Mutating an antibody Fv against a ribonuclease P protein

The target is the protein component of ribonuclease P, the enzyme that matures the 5′ ends of tRNAs, from a bacterium of the Patescibacteria group.

Target sequence: MLPKENRLRLDKDIKTLFAKGKGVFGVICGIKYRSNHLSVSRFAVVVGIKVSKKAVVRNRLRRQIRAMLRQELEHFRPGYDLMILVRPAAVNQTRDEIQTDLLKNLKKTPVL

Starting Fv: VH: EVQLQQSGAELVRPGALVKLSCKASGFTLRDSFIHWVKQRPEQGLELIGWIDPKDGETIYDPKFQDKASITADTSSNTAYLQLSSLTSEDTAVYYCARYVDYTLKYWGQGTTLTVSS VL: DIKMTQSPSSMSASLGESVTITCKASRDVFGFLSWYQQKPWKSPKTLIYYADNLEDGVPSRFSGSGSGQDYSLTISSLESDDTATYYCLQQFSELGTFGSGTKLELK

Co-folded model of the target and the binder:
Amino acid sequence: MLPKENRLRLDKDIKTLFAKGKGVFGVICGIKYRSNHLSVSRFAVVVGIKVSKKAVVRNRLRRQIRAMLRQELEHFRPGYDLMILVRPAAVNQTRDEIQTDLLKNLKKTPVL
Amino acid sequence: EVQLQQSGAELVRPGALVKLSCKASGFTLRDSFIHWVKQRPEQGLELIGWIDPKDGETIYDPKFQDKASITADTSSNTAYLQLSSLTSEDTAVYYCARYVDYTLKYWGQGTTLTVSS
Amino acid sequence: DIKMTQSPSSMSASLGESVTITCKASRDVFGFLSWYQQKPWKSPKTLIYYADNLEDGVPSRFSGSGSGQDYSLTISSLESDDTATYYCLQQFSELGTFGSGTKLELK
């Protein structure tokens, strides 16, 4: 799981990211991101009901993506807030396919 | 009571410069994201850009990059839209709007700008 | 740059009818889409935010739906007060994009 300091959880920070964030389109995941002026980067993983009506599927995707972010954490530049927006296409993808798409799109942000 | 009070109508000549104002009341401008929207007569809405008054960060539509300058003065709780090198294409109503809760929730009453030769 | 295709551009309908207005984005906007009503000589007013959330004080006959690239505004049981122009706005990108608008008139 992500360390507590790398979790984007405060409502005001999420609302700021909604208002100001830059968007990156991805086939499996999209990303909204912006500078936060902190010494760390923070992530929120969003899996809505439109991705799957089954909570177990949504929770599995959240866990998988958080684990992928955890593995790359030392390679991320600090100072960014990011929202990982999971698309329905993710449901039928392998862990490796999800990871490849996620990293490809993160490399389009300053965090990598 | 959240309100955005915009400056009055302007009648200007081509080539002139104008600065439109948007005064906030009922909230602190610094804690807001202020958008500017153009609407030509009988036309739709166009986003010009927005400002974060806290740090002065601005974003513009490329169409307005050389036309518009958005600023904010947190001490007077007022946002501004400056338009330069005015032409008849700039004749429009200009709105300021406050982004809150995932939408442009509060709108000023609009300022009519007429550019006439 | 995300383009918004709003349709129809105008329509007439009768009191009590149900109408649907659509917006199609050139790319997935992940539900970052809102709907606005603008009456003549008035500022726009938010109806729906984040695809399907009804703004406070907006009648429940207004509803939003959609995901990905395809979004709709439905107005059920039309009332005379619904005569207006309707706009969608995507805000997934750093700067948003308005749809071209739909002018609704009652017969």

The site spans a helix bearing Lys15, Phe18, Ala19 and Lys20, and strands bearing Lys22, Phe25, Lys32 and Leu85, along with Arg87 in a loop and Lys50 in another helix. Binder residues are marked HC (heavy chain) or LC (light chain), and unmarked residues belong to the target. Numbering runs sequentially along each chain.

All structures and binding outcomes here are computed rather than measured. Each trial is built on, and compared with, the best design so far, called the reference.

In the LC p.Glu94Gln variant, predicted recognition of the target is better. The glutamate in CDR-L3 rests against Lys22 without forming a salt bridge. Glutamine keeps that contact, reaches Gly21 and hydrogen-bonds to the Lys20 backbone. Its amide can donate a hydrogen bond, as a carboxylate cannot, which may explain the gain. This variant becomes the reference.

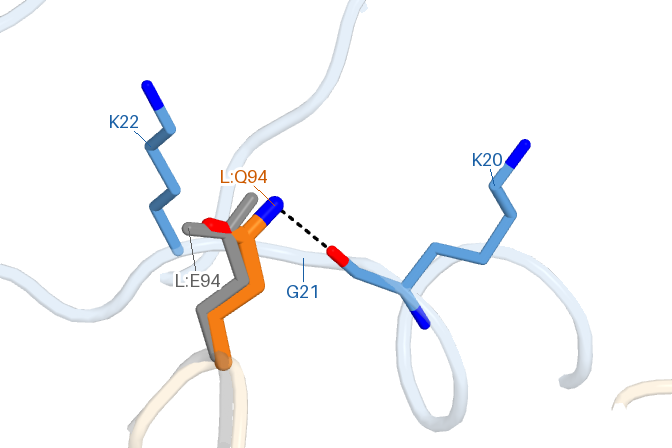
LC p.Glu94Gln beside Lys20, Gly21 and Lys22, with the old side chain gray, the new one orange and target residues blue. Throughout, dashed lines are the polar contacts of just the one model drawn; only those that persist from model to model count as bonds in the text.

LC p.Asp28Asn is predicted to weaken binding. Asparagine at this CDR-L1 position still lies against Arg87 but loses the aspartate's salt bridge. The two side chains are nearly the same shape, so the charge is probably what counts.

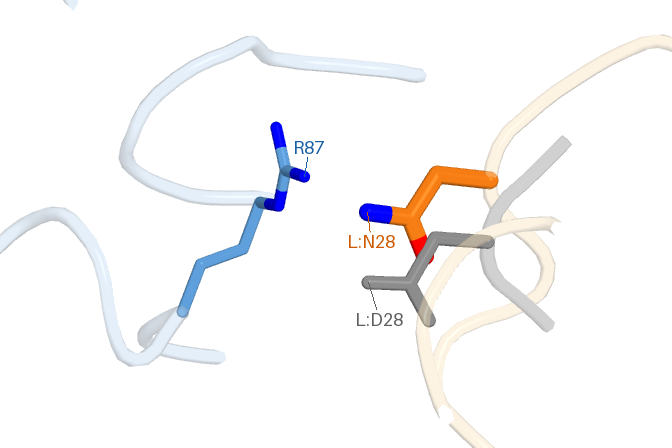
LC p.Asp28Asn beside Arg87.

The next trial evaluates LC p.Gln91Leu, which is expected to bind about as strongly as the reference. The CDR-L3 glutamine only grazes Phe18 and Lys32, and leucine grazes just Phe18. LC Phe92 gains contact with Phe18 while HC Tyr99 loses Ala19, perhaps an even trade. The reference keeps its glutamine.

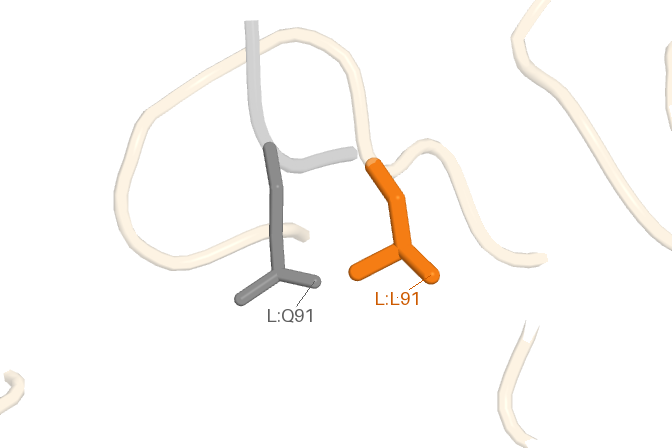
LC p.Gln91Leu, with no target residue near enough to be drawn.

With HC p.Phe33Glu in place, the modelled binder underperforms the reference. The CDR-H1 phenylalanine covers Ala19 and Lys20, whereas glutamate touches only Lys20 and makes no salt bridge. A backbone hydrogen bond from LC Gly66 to Lys50 also goes. With HC Asp52, HC Asp55 and HC Glu57 already around Lys20, another acid may be unwelcome.

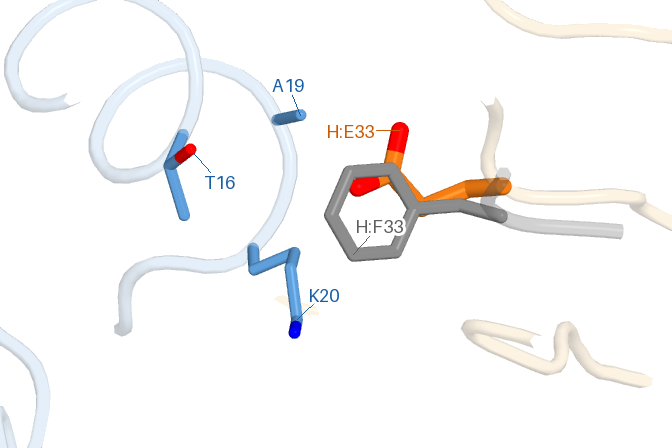
HC p.Phe33Glu near Thr16, Ala19 and Lys20.

The predicted interaction between the target and the HC p.Asp101Leu + LC p.Phe32Leu variant suffers. The first mutation removes a CDR-H3 salt bridge to Lys15. The second, in CDR-L1, keeps Phe18 but gives up Lys32. Heavy-chain contacts also rearrange: HC Asp52 trades Lys20 for Arg34, and new hydrogen bonds join HC His35 to Lys20 and HC Asp55 to His37. Neither mutation can be blamed individually.

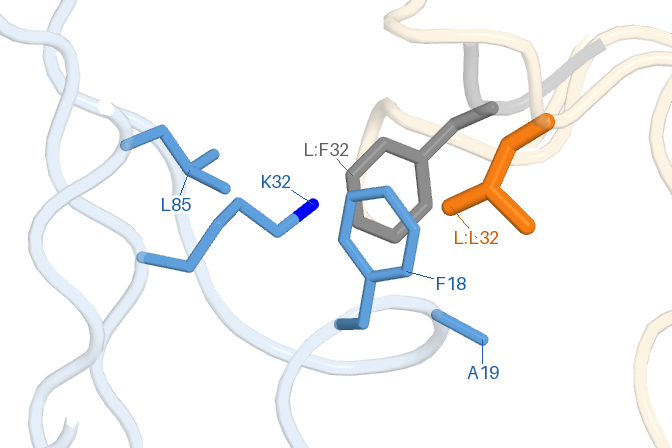
LC p.Phe32Leu among Phe18, Ala19, Lys32 and Leu85.

LC p.Asp52Ser probably leaves the binder holding the target about as tightly, according to the prediction. The CDR-L2 aspartate forms a salt bridge with Lys50, and serine makes no lasting contact. That bridge seems to be worth little, perhaps because water competes for both charges. The reference is unchanged.

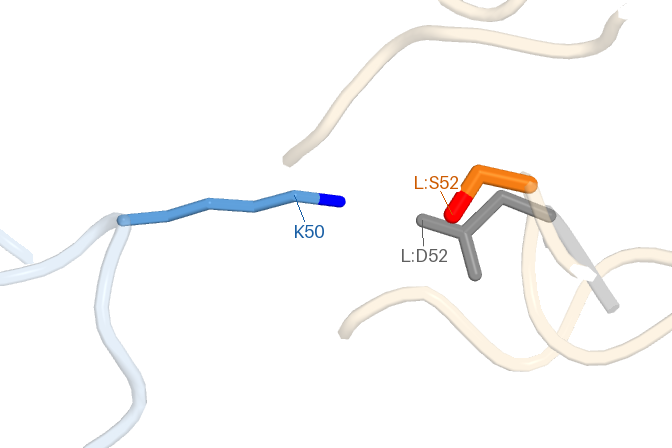
LC p.Asp52Ser near Lys50.

In the LC p.Phe30Gln variant, computed recognition is much poorer. The CDR-L1 ring lies across Gly30, Leu85 and Arg87. Glutamine retains Arg87 and hydrogen-bonds to the Gly26 backbone, but leaves the other two, and LC Phe92 loses Leu85 as well. A polar bond appears to be a poor substitute for covering this nonpolar patch.

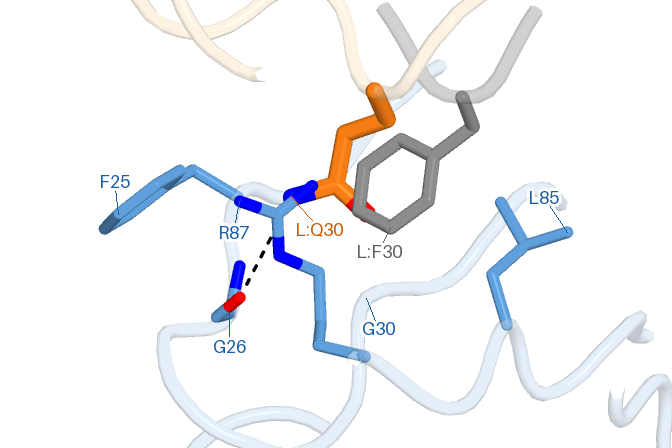
LC p.Phe30Gln with Phe25, Gly26, Gly30, Leu85 and Arg87.

LC p.Arg27Lys + LC p.Phe92Asn is predicted to weaken binding greatly. In the reference, the CDR-L1 arginine leans on Phe25, while the CDR-L3 phenylalanine contacts Gly23, Phe25, Leu85 and Lys32, with a backbone hydrogen bond to the last. The variant cannot be placed reliably on the target, so its contacts are unknown. Losing the ring is a plausible cause, but this trial does not isolate it.

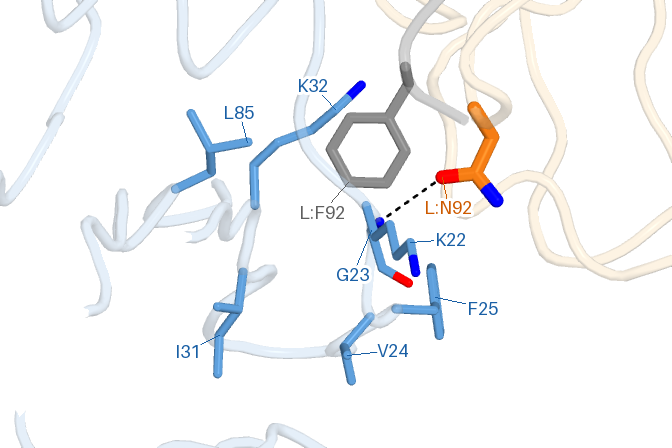
LC p.Phe92Asn with nearby target residues, including Gly23, Phe25, Lys32 and Leu85.

On evaluation, LC p.Ser93Trp is expected to bind far more weakly than the reference. The CDR-L3 serine just brushes Gly21 and Lys32. Tryptophan reaches Gly23, Val24 and Phe25, but LC Gln94 loses Lys22 and LC Gly66 loses its bond to Lys50. The bulky ring may gain its contacts by displacing the binder.

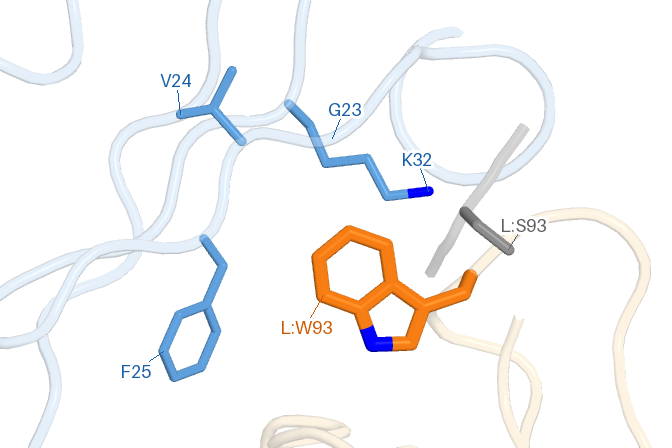
LC p.Ser93Trp beside Gly23, Val24, Phe25 and Lys32.

With HC p.Tyr102Phe + LC p.Gln94Glu in place, the binder falls far short of the reference in the prediction. Without its hydroxyl, the CDR-H3 ring keeps Phe18 but loses Lys15. The restored glutamate gives up Gly21 and the hydrogen bond to Lys20. Glutamate was already the poorer choice in the first trial, so the hydroxyl's share of the loss is uncertain.

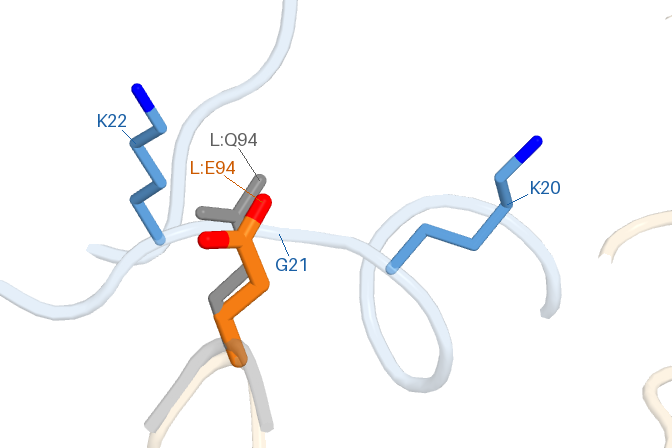
LC p.Gln94Glu beside Lys20, Gly21 and Lys22.

The modelled interaction with the HC p.Phe33Gly variant suffers. Glycine has no side chain to meet Ala19 or Lys20, and both HC Asp55 and HC Glu57 lose their salt bridges to Lys20. Some bulk here may help hold the lysine among its acidic partners.

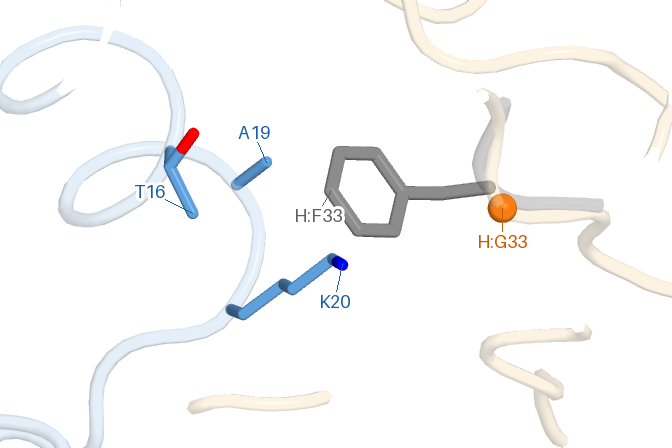
HC p.Phe33Gly near Thr16, Ala19 and Lys20.

HC p.Asp101Glu + HC p.Tyr102Ser probably leaves the binder attached far less tightly, by the computed comparison. Glutamate preserves the charge but not the salt bridge to Lys15, while serine loses Lys15 and scarcely reaches Phe18. Together they release much of CDR-H3's hold on the helix, although their separate costs are unknown.

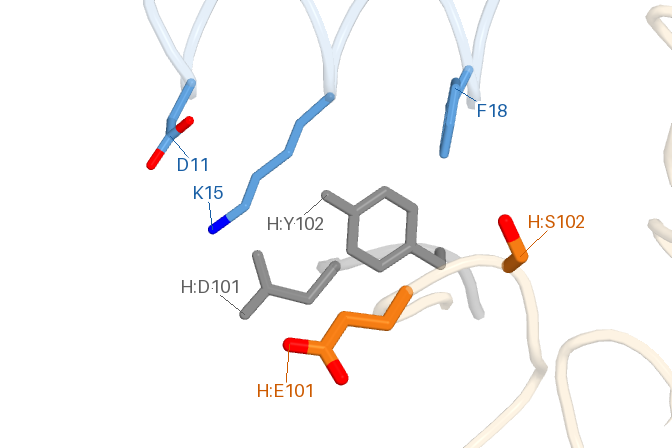
HC p.Asp101Glu + HC p.Tyr102Ser near Asp11, Lys15 and Phe18.

In the LC p.Phe30Ser + LC p.Gln94Glu variant, predicted recognition is much poorer. The pair removes the ring over Gly30 and Leu85 and the amide that bonds to Lys20. No dependable arrangement of the complex emerges, but the result agrees with earlier trials at both positions.

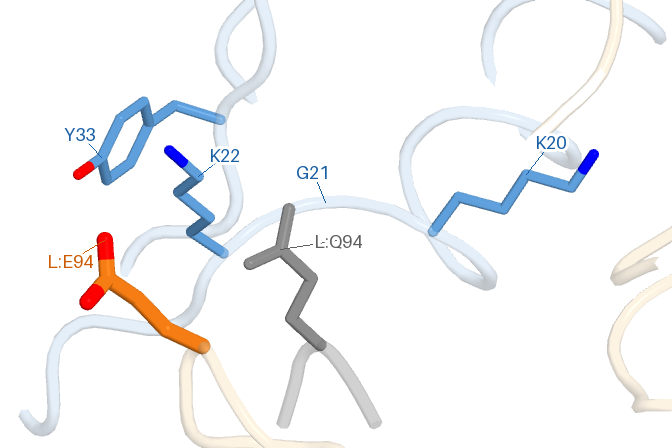
LC p.Gln94Glu with Lys20, Gly21, Lys22 and Tyr33.

LC p.Tyr50Lys is predicted to strengthen binding. The CDR-L2 tyrosine rests on Phe18, whereas lysine finds no consistent partner. The contacts do not explain this gain, and neither does simple charge matching on so basic a target. The variant becomes the reference.

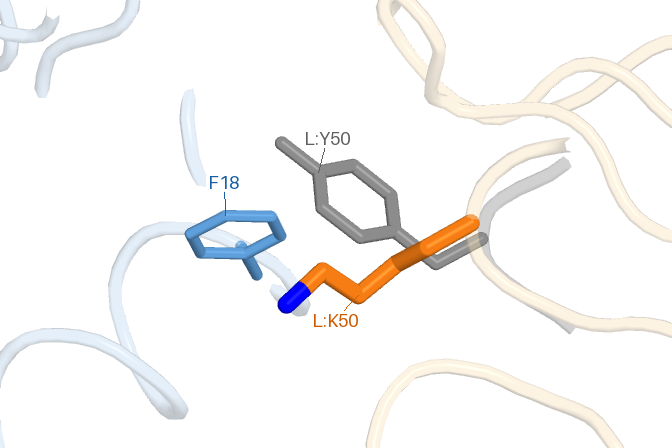
LC p.Tyr50Lys near Phe18.

Evaluated next, LC p.Phe30Ile is expected to bind more weakly than the reference. Isoleucine retains Leu85 and Arg87 but misses Cys29 and Gly30, which the ring reaches. Elsewhere, LC Phe92 loses Leu85, LC Gln94 loses Gly21 and LC Ser67 loses Lys50. The drop is smaller than with glutamine on the earlier reference, suggesting that nonpolar character helps but a broad, flat ring fits best.

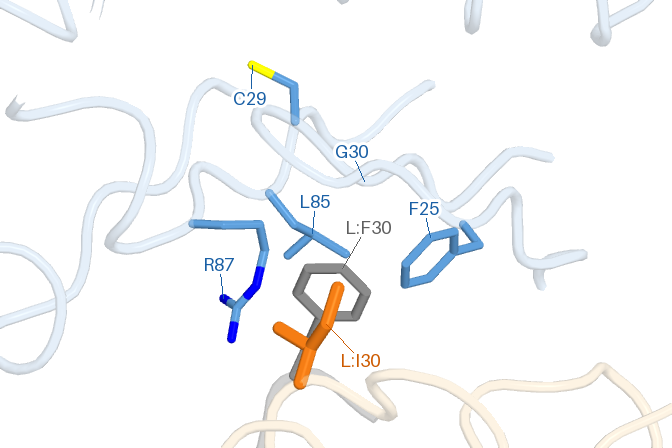
LC p.Phe30Ile with Phe25, Cys29, Gly30, Leu85 and Arg87.

With HC p.Phe33Val + LC p.Gln91Leu in place, the binder is predicted to outbind the reference. Valine keeps Lys20 and gives up Ala19, as glutamate did, but adds no charge. Leucine loses the backbone hydrogen bond to Lys32 that glutamine makes in this reference. LC Phe92 gains Phe18 and loses Gly23, while LC Phe32 loses Lys32 and Leu85. These shifts offer no clear explanation. The leucine alone was neutral on an earlier reference, but valine is untested alone, so credit stays with the pair. Both are carried forward.

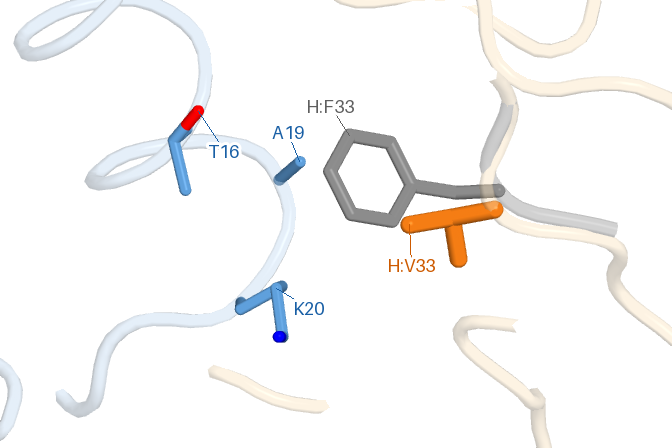
HC p.Phe33Val near Thr16, Ala19 and Lys20.

The predicted interaction with the LC p.Phe92Leu variant suffers. Leucine preserves contact with Phe25 and Lys32, including the backbone hydrogen bond, but loses Phe18 and Leu85. LC Ile2 also loses Phe25, and LC Phe30 loses Gly30. The larger ring seems necessary to span from helix to strands.

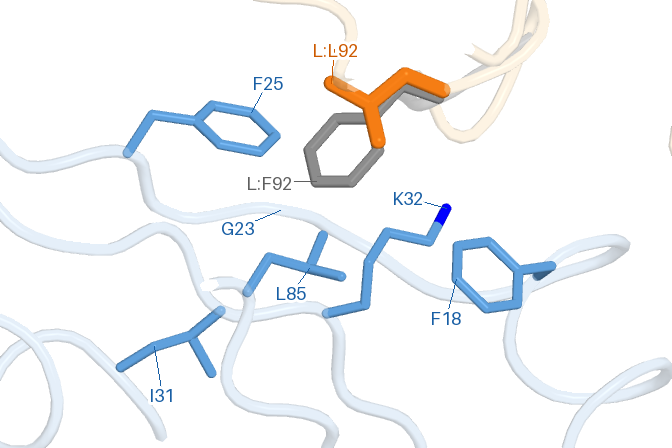
LC p.Phe92Leu with nearby target residues, including Phe18, Phe25, Lys32 and Leu85.

The best design overall therefore carries HC p.Phe33Val + LC p.Tyr50Lys + LC p.Gln91Leu + LC p.Glu94Gln. Its interface is modelled with confidence, and its predicted binding is far better than that of the starting Fv.

Final Fv: VH: EVQLQQSGAELVRPGALVKLSCKASGFTLRDSVIHWVKQRPEQGLELIGWIDPKDGETIYDPKFQDKASITADTSSNTAYLQLSSLTSEDTAVYYCARYVDYTLKYWGQGTTLTVSS VL: DIKMTQSPSSMSASLGESVTITCKASRDVFGFLSWYQQKPWKSPKTLIYKADNLEDGVPSRFSGSGSGQDYSLTISSLESDDTATYYCLQLFSQLGTFGSGTKLELK

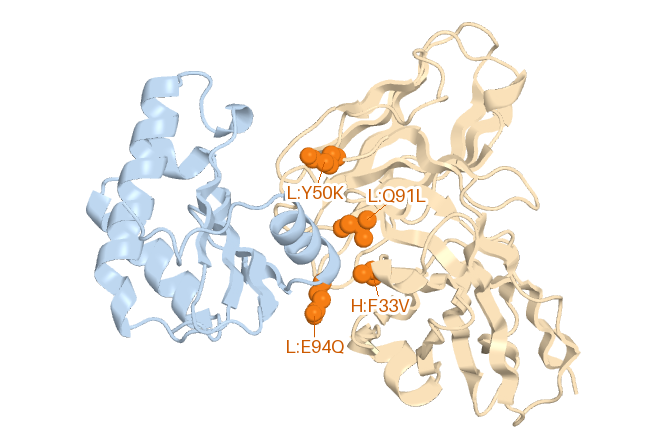
The final complex, with the target pale blue, the binder pale orange and side chains that differ from the start as orange spheres.

The predictions favor aromatic rings over the target's nonpolar surface: LC Phe30 on Gly30 and Leu85, and LC Phe92 across Phe18, Phe25 and Leu85. They also favor an acid at LC 28 for Arg87 and a neutral amide at LC 94 for the Lys20 backbone. The Lys20 side chain stays surrounded by HC Trp50 and the CDR-H2 acids, with a nonpolar neighbor at HC 33. HC Asp101 and HC Tyr102 look worth keeping against Lys15 and Phe18, although they were changed only in combinations. Lysine at LC 50 is favored for unclear reasons, as is valine at HC 33 paired with leucine at LC 91.

The predictions argue against smaller or polar replacements for the rings at LC 30 and LC 92, tryptophan at LC 93, and glycine or glutamate at HC 33. Nor do they reward acids everywhere on this basic surface: the salt bridge to Arg87 appears to matter, while the one to Lys50 appears dispensable.